Target, a ubiquitin-like domain-containing protein from Didymodactylos carnosus: MALVDTAVYFDYSIKMIQLRPSDKLFDIENTLKNDLEVDMNVHHIQFFDNRVGKYVNLDENYFNGANELLLWSKNAIIELQVVSQQEQQQQQQGIDIIF

Starting binder, a 126-residue nanobody: QVQLVESGGGLVQPGGSLRLSCAASGSTGIVVYNGWYRQAPGKQRELVAHITNPGRINYADSVKGRFTISRDNAKNTVYLQMNSLKPEDTAVYYCNEISWSGGDEYFRIGDPSTSWGQGTQVTVSS

Backbone model:
Amino acid sequence: MALVDTAVYFDYSIKMIQLRPSDKLFDIENTLKNDLEVDMNVHHIQFFDNRVGKYVNLDENYFNGANELLLWSKNAIIELQVVSQQEQQQQQQGIDIIF
Amino acid sequence: QVQLVESGGGLVQPGGSLRLSCAASGSTGIVVYNGWYRQAPGKQRELVAHITNPGRINYADSVKGRFTISRDNAKNTVYLQMNSLKPEDTAVYYCNEISWSGGDEYFRIGDPSTSWGQGTQVTVSS
Repeated sequence: MALVDTAVYFDYSIKMIQLRPSDKLFDIENTLKNDLEVDMNVHHIQFFDNRVGKYVNLDENYFNGANELLLWSKNAIIELQVVSQQEQQQQQQGIDIIF
Repeated sequence: QVQLVESGGGLVQPGGSLRLSCAASGSTGIVVYNGWYRQAPGKQRELVAHITNPGRINYADSVKGRFTISRDNAKNTVYLQMNSLKPEDTAVYYCNEISWSGGDEYFRIGDPSTSWGQGTQVTVSS
């Protein structure tokens, strides 16, 4: 099974990682915690869903594996961003977030 | 490899407009970031605006509402429309591109080792 190329935007950085097609939210969170030292208690993962043309919050009910995120992605690459709860509130107010 | 060429700079009066272009050639892989930066004499290079793949846009506070970044994927060109120009916008403007060709890679935004253009001068003066 082919690994899934993924760009993660966080903390003024872009990290390219590979996910397994079966990875669920928990698996993705563990990867970000281990590879980028993301504190999942104060951060949330957003996914660029090409079907709606914007970043959406990921929760466990949104998808059943990274292979679905890939199908909904542009250019065969999953694009994720990591935002704090404060940044998420700023998004709802239309304030830009610098990743 | 990747070559970035800025154009569109010049001398303009306060309140005027300019449109900068950054044409890319030799890009391989997937473009994940384009940015416009500027550097005034005696100052550090600073972010003006950037756009990612898939199109998330961000602006420095000093230019919000006056500048607009956009990208034409068919032409591999990124633009910066600058309106309501002020003397403090005087600087050399540089474009930046980050592209990914596979593998496990890490890119810091603004890193000098990524691809940069030669710069174009913008001067806002009476």

Residues were numbered sequentially along each chain, with no antibody scheme. The binder's CDR3 loop paired backbone to backbone with target Tyr12, Ile14 and Met16, while CDR1 rested against target Ile14, Ile77 and Phe99. CDR2 reached target Tyr9, Phe48, Tyr55 and Glu79. All structures and outcomes here were computed, and none was verified by experiment.

## Mutant 1

Arg108→Leu and Ile109→Tyr were made in the starting binder, the first baseline. Arg108 had touched target Tyr12 and hydrogen-bonded to the Asp11 backbone, and Ile109 had sat among target Tyr12, Ile14 and Phe99. The binder's predicted grip was loosened.

Tyr109 kept those neighbours, and both new residues met target Ser13, but the Asp11 bond was gone. Tyrosine may have been too bulky here, though neither mutation was tested alone.

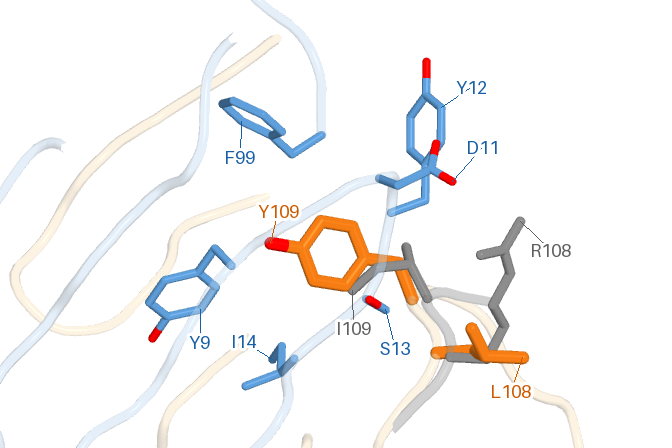
Ile109→Tyr and Arg108→Leu, with old side chains in gray, new ones in orange, and target residues including Asp11, Tyr12, Ile14 and Phe99 in blue. Only one of the repeated predictions is pictured each time, with dashes for its possible hydrogen bonds; the discussion ignores those that don't recur across predictions.

## Mutant 2

Pro54→Leu in CDR2 was paired with Asp104→Glu in CDR3. Pro54 had lain against target Phe48 and Glu79, while Asp104 had grazed target Met16. The mutant was predicted to bind more avidly and became the baseline.

Leu54 kept proline's partners, Glu104 came near the like-charged target Asp35, and binder Asn53 lost a backbone bond to target Tyr9. These contacts did not explain the gain.

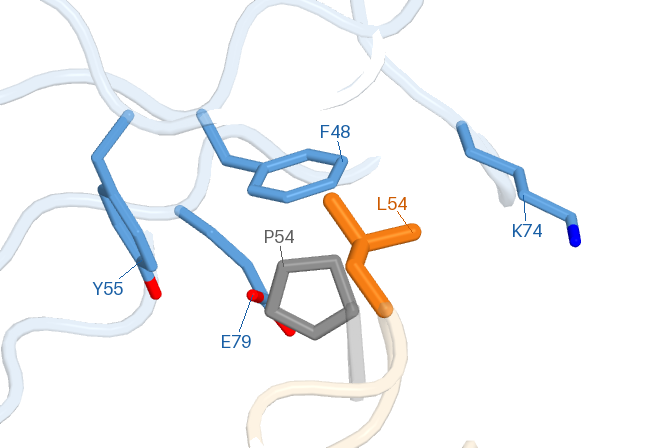
Pro54→Leu beside target Phe48, Tyr55 and Glu79.

## Mutant 3

Asn53→Asp and Ile98→Glu put acids into the binder's CDR2 and CDR3. The asparagine had hydrogen-bonded to target Asn75, and the isoleucine had brushed target Ile14. The modelled interaction was severely undermined, and the baseline stood.

No reliable pose emerged. Plausibly, one carboxylate was repelled by target Glu79, or the other was poorly solvated beside the hydrophobic Ile14.

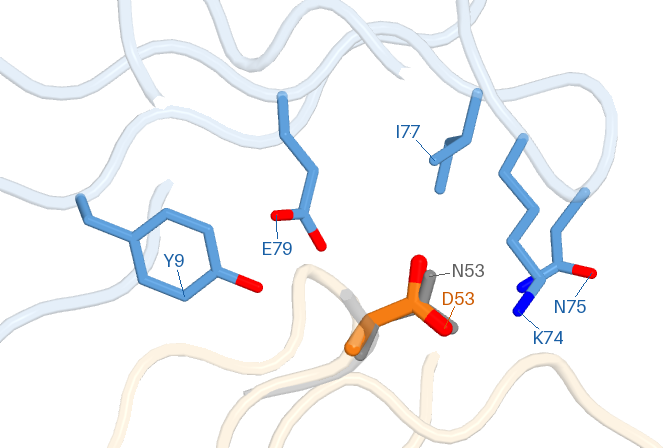
Asn53→Asp, laid onto the earlier pose, near target Asn75, Ile77 and Glu79.

## Mutant 4

Val32→Ile in CDR1 came with Glu105→Gln and Arg108→Ile in CDR3. Val32 had contacted target Tyr9 and Ile14, Glu105 had paired with and leaned on target Met16, and Arg108 now bonded to target Ser13. The predicted hold was stronger, and all three mutations were carried forward.

Ile32 additionally reached target Met16, Gln105 kept only the backbone pairing, and Ile108 skimmed target Tyr12. Binder Tyr106 lost its bond to target Ser13. Fuller hydrophobic coverage may have outweighed the polar losses.

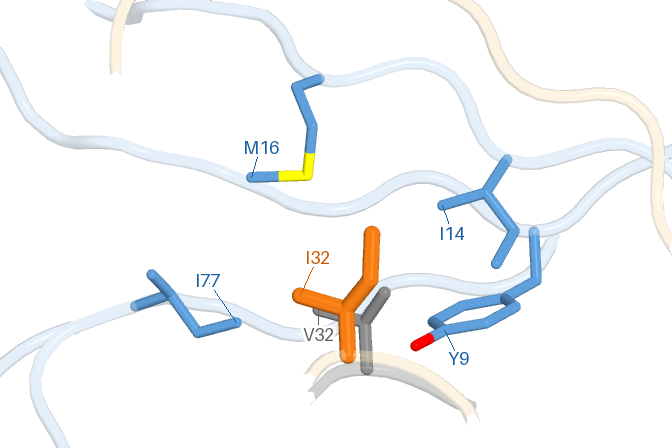
Val32→Ile among target Tyr9, Ile14 and Met16.

## Mutant 5

This mutant combined Leu54→Pro, Gln105→Asp and Tyr106→Arg. Leu54 had touched target Phe48, Asn75 and Glu79, its backbone bonding to the last. Gln105 had paired with target Met16, and Tyr106 had covered target Ser13 and Lys15. Against the baseline, the computed outcome was strongly negative for binding.

The binder shifted, Asp105 had no lasting contact, and Arg106 only grazed target Leu3 and Gln18. Pro54, lacking a backbone NH, made no bond to target Glu79. Lost backbone bonds in both loops probably contributed.

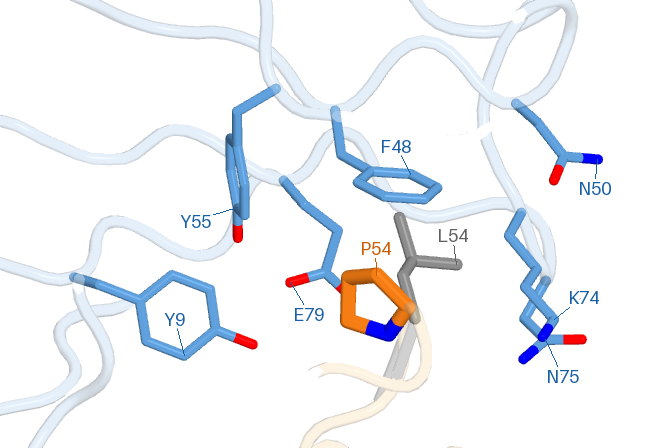
Leu54→Pro near target Phe48, Asn75 and Glu79.

## Mutant 6

Tyr33→Trp in CDR1 accompanied Tyr106→Glu in CDR3. Tyr33 had rested on target Ile14 and Phe99, and Tyr106 on target Ser13 and Lys15. The prediction classed the pair as affinity-enhancing, and it entered the baseline.

Trp33 spanned target Tyr9 and Ile14, while Glu106 kept tyrosine's neighbours. Along the target's tail, contacts with Phe99 were lost as others formed with Asp96 and Ile98. The larger ring, an acid beside target Lys15, or both may have helped.

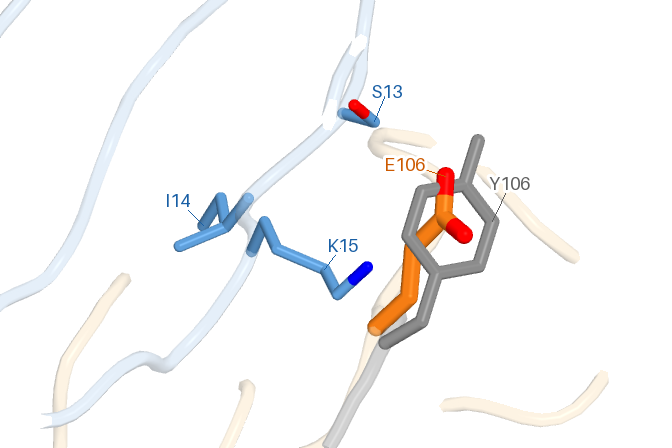
Tyr106→Glu beside target Ser13, Ile14 and Lys15.

## Mutant 7

Leu54→Ala and Ile109→Val shortened two binder side chains. Leu54 had met target Phe48, Asn75 and Glu79, and Ile109 had met target Tyr12, Ser13, Ile14 and Phe99. The predicted grip stayed about as it was, and the baseline was retained.

Their contacts with target Asn75, Ser13 and Phe99 disappeared, but the backbone bonds to target Glu79 and Tyr12 survived. The trimmed packing therefore seemed dispensable.

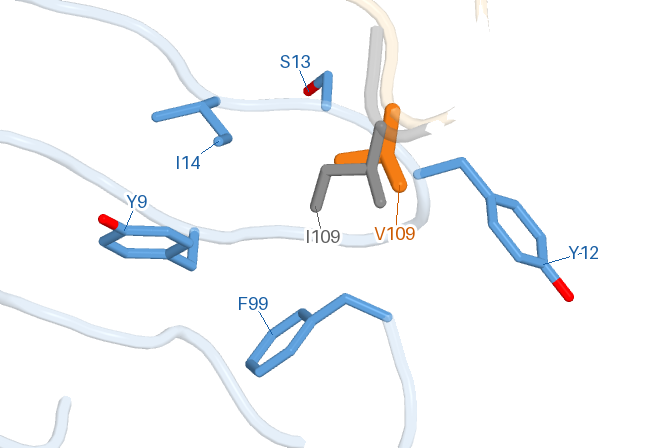
Ile109→Val near target Tyr12, Ile14 and Phe99.

## Mutant 8

CDR3 received Trp100→Met, Gln105→Ile and Ile108→Glu. Trp100 had pressed against target Asp5 and Met16, Gln105 had paired with that methionine, and Ile108 had skimmed target Tyr12 and Ser13. The mutant was expected to bind far less avidly than the baseline.

It could not be placed with confidence. Losing tryptophan's broad ring was one possible cause, inseparable from the other mutations.

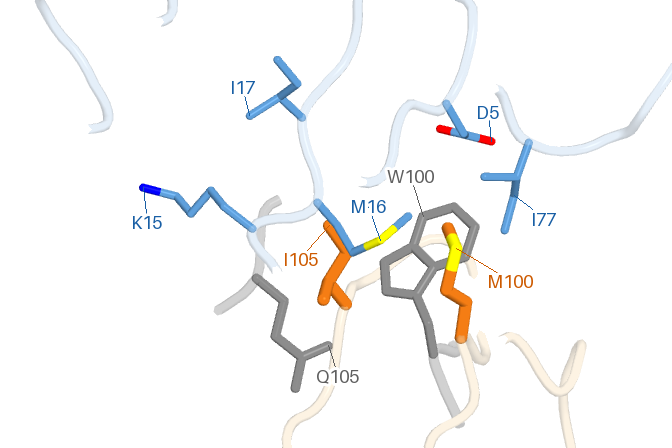
Trp100→Met and Gln105→Ile, laid onto the earlier pose, near target Asp5, Met16 and Ile77.

## Mutant 9

The binder took Ile30→Val, Ile32→Phe and Ile98→Val. Ile32 had covered target Ile14 and Met16, while binder Ile30 had grazed target Ala76 and Ile77, and binder Ile98 target Ile14. Together the mutations greatly undermined the predicted interaction, and they were dropped.

Phe32 kept isoleucine's contacts, Val30 settled on target Ile77, and Val98 had no stable partner. Binder Glu104 left target Ile17. Such modest changes hardly explained the loss, although the rigid phenyl ring may have crowded the interface.

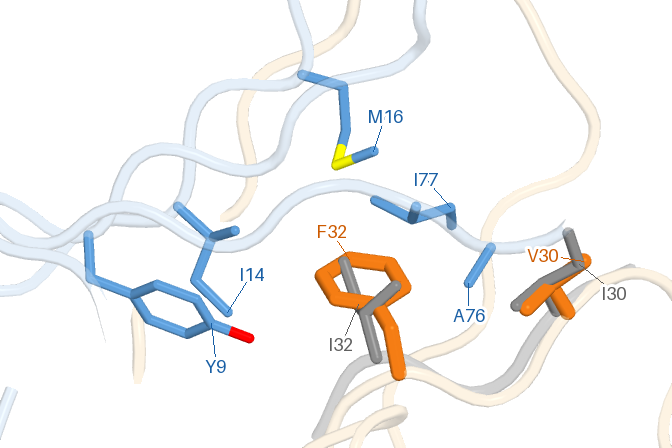
Ile32→Phe and Ile30→Val near target Ile14, Met16 and Ile77.

## Mutant 10

Thr52→Asn in CDR2 was combined with Phe107→Asp in CDR3. Thr52 had touched target Tyr9 and hydrogen-bonded to target Glu79, and Phe107 had paired with the target's Ile14 backbone. The modelled hold was much weaker than the baseline's.

There was no dependable pose to inspect. Asparagine may have fitted threonine's niche poorly, or aspartate may have brought charge too near the hydrophobic target Ile14 and Met16.

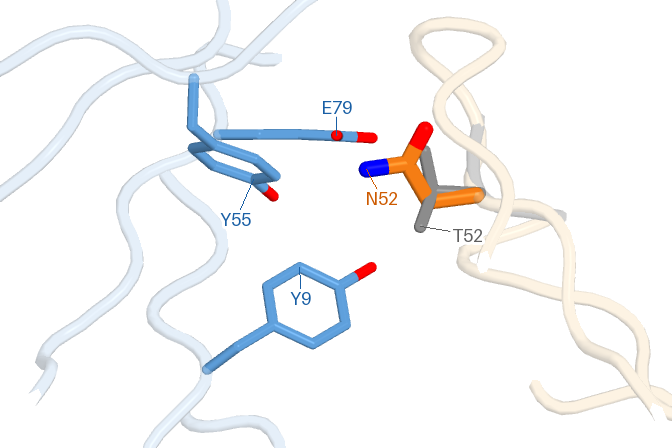
Thr52→Asn, laid onto the earlier pose, with target Tyr9, Tyr55 and Glu79.

## Mutant 11

Phe107→Pro and Ile109→Thr replaced CDR3 residues that had paired with the backbones of target Ile14 and Tyr12, respectively. The computed outcome was roughly flat for binding, so the baseline remained.

The pose nevertheless moved. Pro107 lay against target Leu3, Gln18 and Arg20, while Thr109 met target Ile17 and Leu36 and bonded to target Asp35. This different interface may have compensated for the lost pairing, so the result did not show that the original pose tolerated proline.

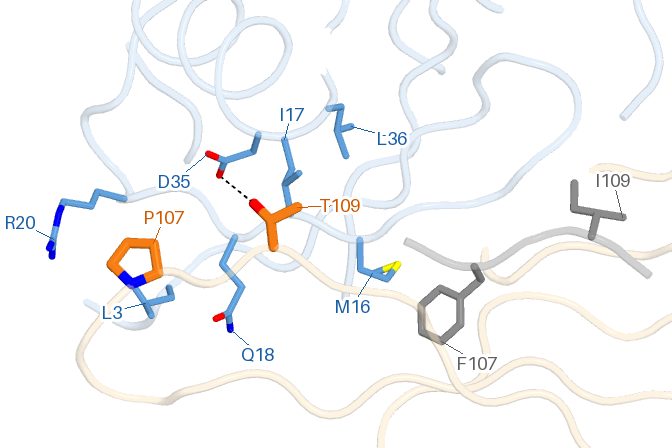
Ile109→Thr and Phe107→Pro, with the old binder laid onto the new pose, near target Leu3, Ile17, Gln18 and Asp35.

## Mutant 12

Asn53→Tyr and Ile57→Thr both fell in CDR2. Asn53 had bonded through its backbone to target Glu79, and Ile57 had just reached target Asp96. The mutant was predicted to be affinity-enhancing and became the baseline.

Tyr53 preserved the bond and added packing against target Ile77, although binder Leu54 left target Phe48. Thr57 stayed peripheral. An aromatic ring covering a hydrophobic side chain was a plausible benefit, but it was not tested alone.

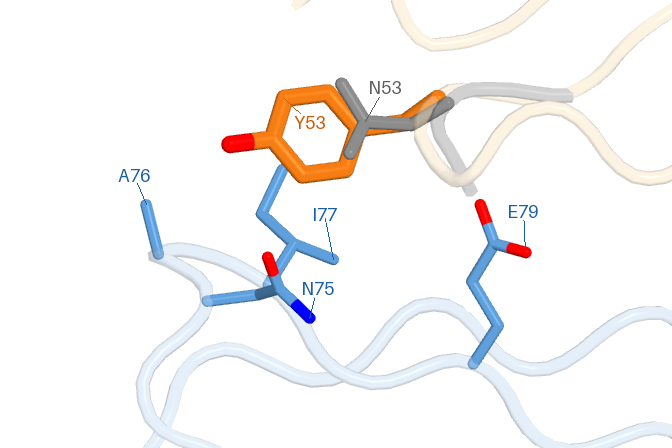
Asn53→Tyr beside target Asn75, Ile77 and Glu79.

## Mutant 13

The binder was altered by Arg56→Gly, Tyr59→Asn and Phe107→Val. Arg56 had lain on target Phe48 and Tyr55, Tyr59 had bonded through its backbone to target Asp96, and Phe107 had paired with target Ile14 while touching Met16. The predicted grip slackened relative to the baseline.

The backbone bonds persisted, but Gly56 scarcely reached target Phe48 and Val107 fell short of target Met16. Reduced side-chain coverage was the likely cost.

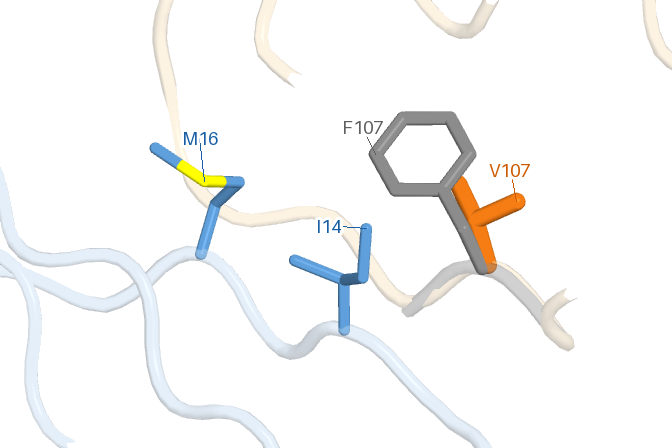
Phe107→Val beside target Ile14 and Met16.

## Mutant 14

Tyr59→Leu in CDR2 was joined by Gly103→Lys in CDR3. Tyr59 had held target Asp96 by a backbone bond, and Gly103 had brushed target Met16. The mutant was predicted to bind about as well as the baseline and was not adopted.

Leu59 kept the bond, Lys103 found no steady partner, and binder Ile32 lost touch with target Met16. Position 59 apparently did not need its ring.

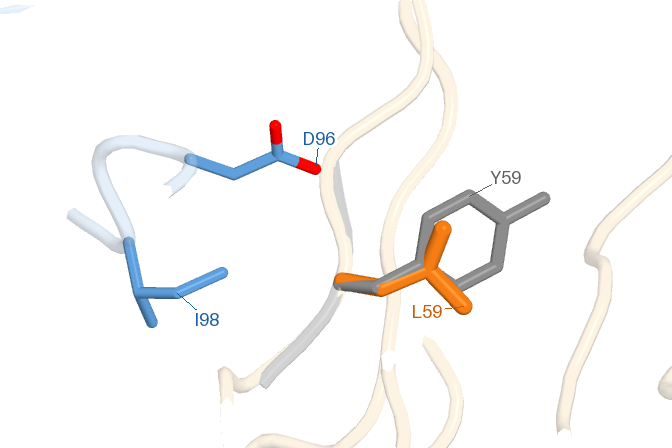
Tyr59→Leu near target Asp96 and Ile98.

## Mutant 15

Leu54→Asn was made with Phe107→Pro. Leu54 had contacted target Asn75 and Glu79, and Phe107 had engaged the target's Ile14 backbone and Met16. The predicted interaction was badly undermined, leaving the baseline in place.

Asn54 kept the backbone bond to target Glu79 and added a bond to target Tyr55. Pro107 disengaged, however, and binder Ile109 lost its pairing with target Tyr12. Proline cannot donate a backbone hydrogen bond and probably disrupted the strand, without the alternative pose of mutant 11.

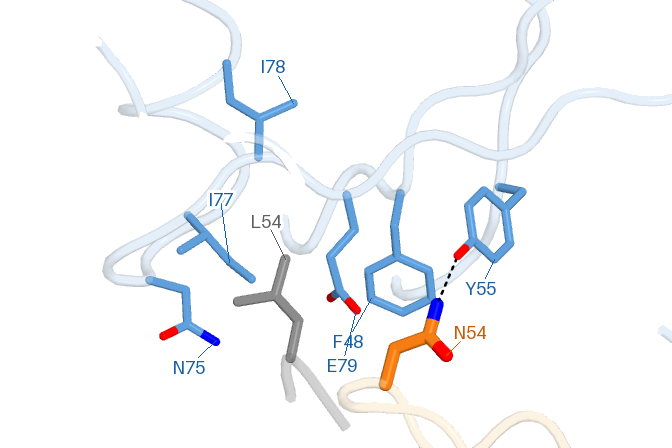
Leu54→Asn among target Phe48, Tyr55, Asn75 and Glu79.

## Mutant 16

Tyr59→Asp was paired with Ile109→Val. Tyr59 had made its backbone bond to target Asp96, and Ile109 had touched target Tyr12, Ser13, Ile14 and Phe99. The predicted hold was weaker, and neither mutation was kept.

Val109 retained all but the Ser13 contact. Asp59 lost the bond and sat near the like-charged target Asp96, while binder Lys64 lost its bond to the target's Gly94 backbone. Since Val109 had been tolerated in mutant 7, repulsion was the likelier cause.

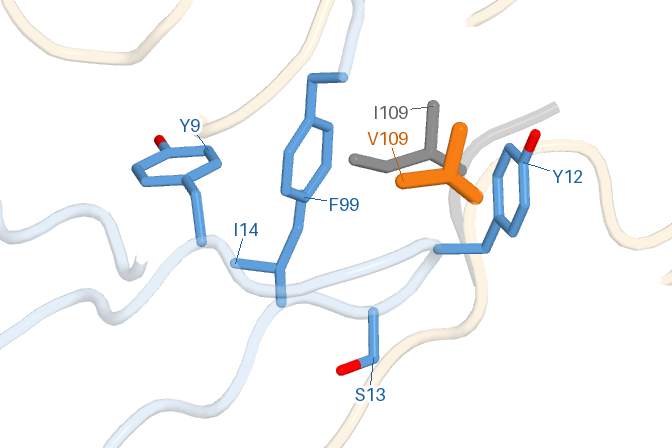
Ile109→Val with target Tyr12, Ser13, Ile14 and Phe99.

## The resulting design

Mutant 12 was the best overall and was predicted to bind far better than the start. It carried Val32→Ile, Tyr33→Trp, Asn53→Tyr, Pro54→Leu, Ile57→Thr, Asp104→Glu, Glu105→Gln, Tyr106→Glu and Arg108→Ile.

Final binder: QVQLVESGGGLVQPGGSLRLSCAASGSTGIVIWNGWYRQAPGKQRELVAHITYLGRTNYADSVKGRFTISRDNAKNTVYLQMNSLKPEDTAVYYCNEISWSGGEQEFIIGDPSTSWGQGTQVTVSS

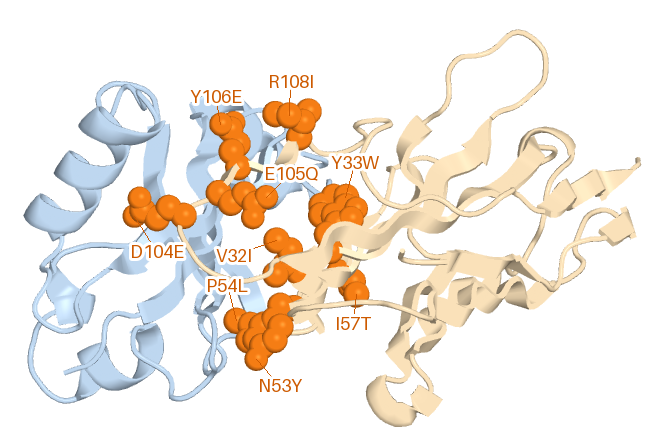
The final complex, with the target pale blue, the binder pale orange, and side chains that differ from the start as orange spheres.

The predictions favored a binder whose backbone at positions 105, 107 and 109 paired with target Met16, Ile14 and Tyr12. Hydrophobic side chains covered that stretch: binder Ile32, Trp33, Trp100, Phe107 and a compact branched residue at 109. Binder Glu106 offered a complementary charge beside target Lys15.

In CDR2, the favored arrangement had Thr52 and the backbone at 53 and 54 bonding to target Glu79, an aromatic ring at 53 on target Ile77, and the long Arg56 across target Phe48 and Tyr55. Position 59 accepted tyrosine or leucine beside target Asp96, which formed a salt bridge with the binder's framework Lys64.

The predictions disfavored mutants with acids at binder positions 53, 59, 98, 107 or 108, aromatic rings at 32 or 109, or smaller side chains at 56 or 100. Proline at 54 or 107 put backbone bonds at risk. Because every mutant combined mutations, these preferences for single positions remained inferences.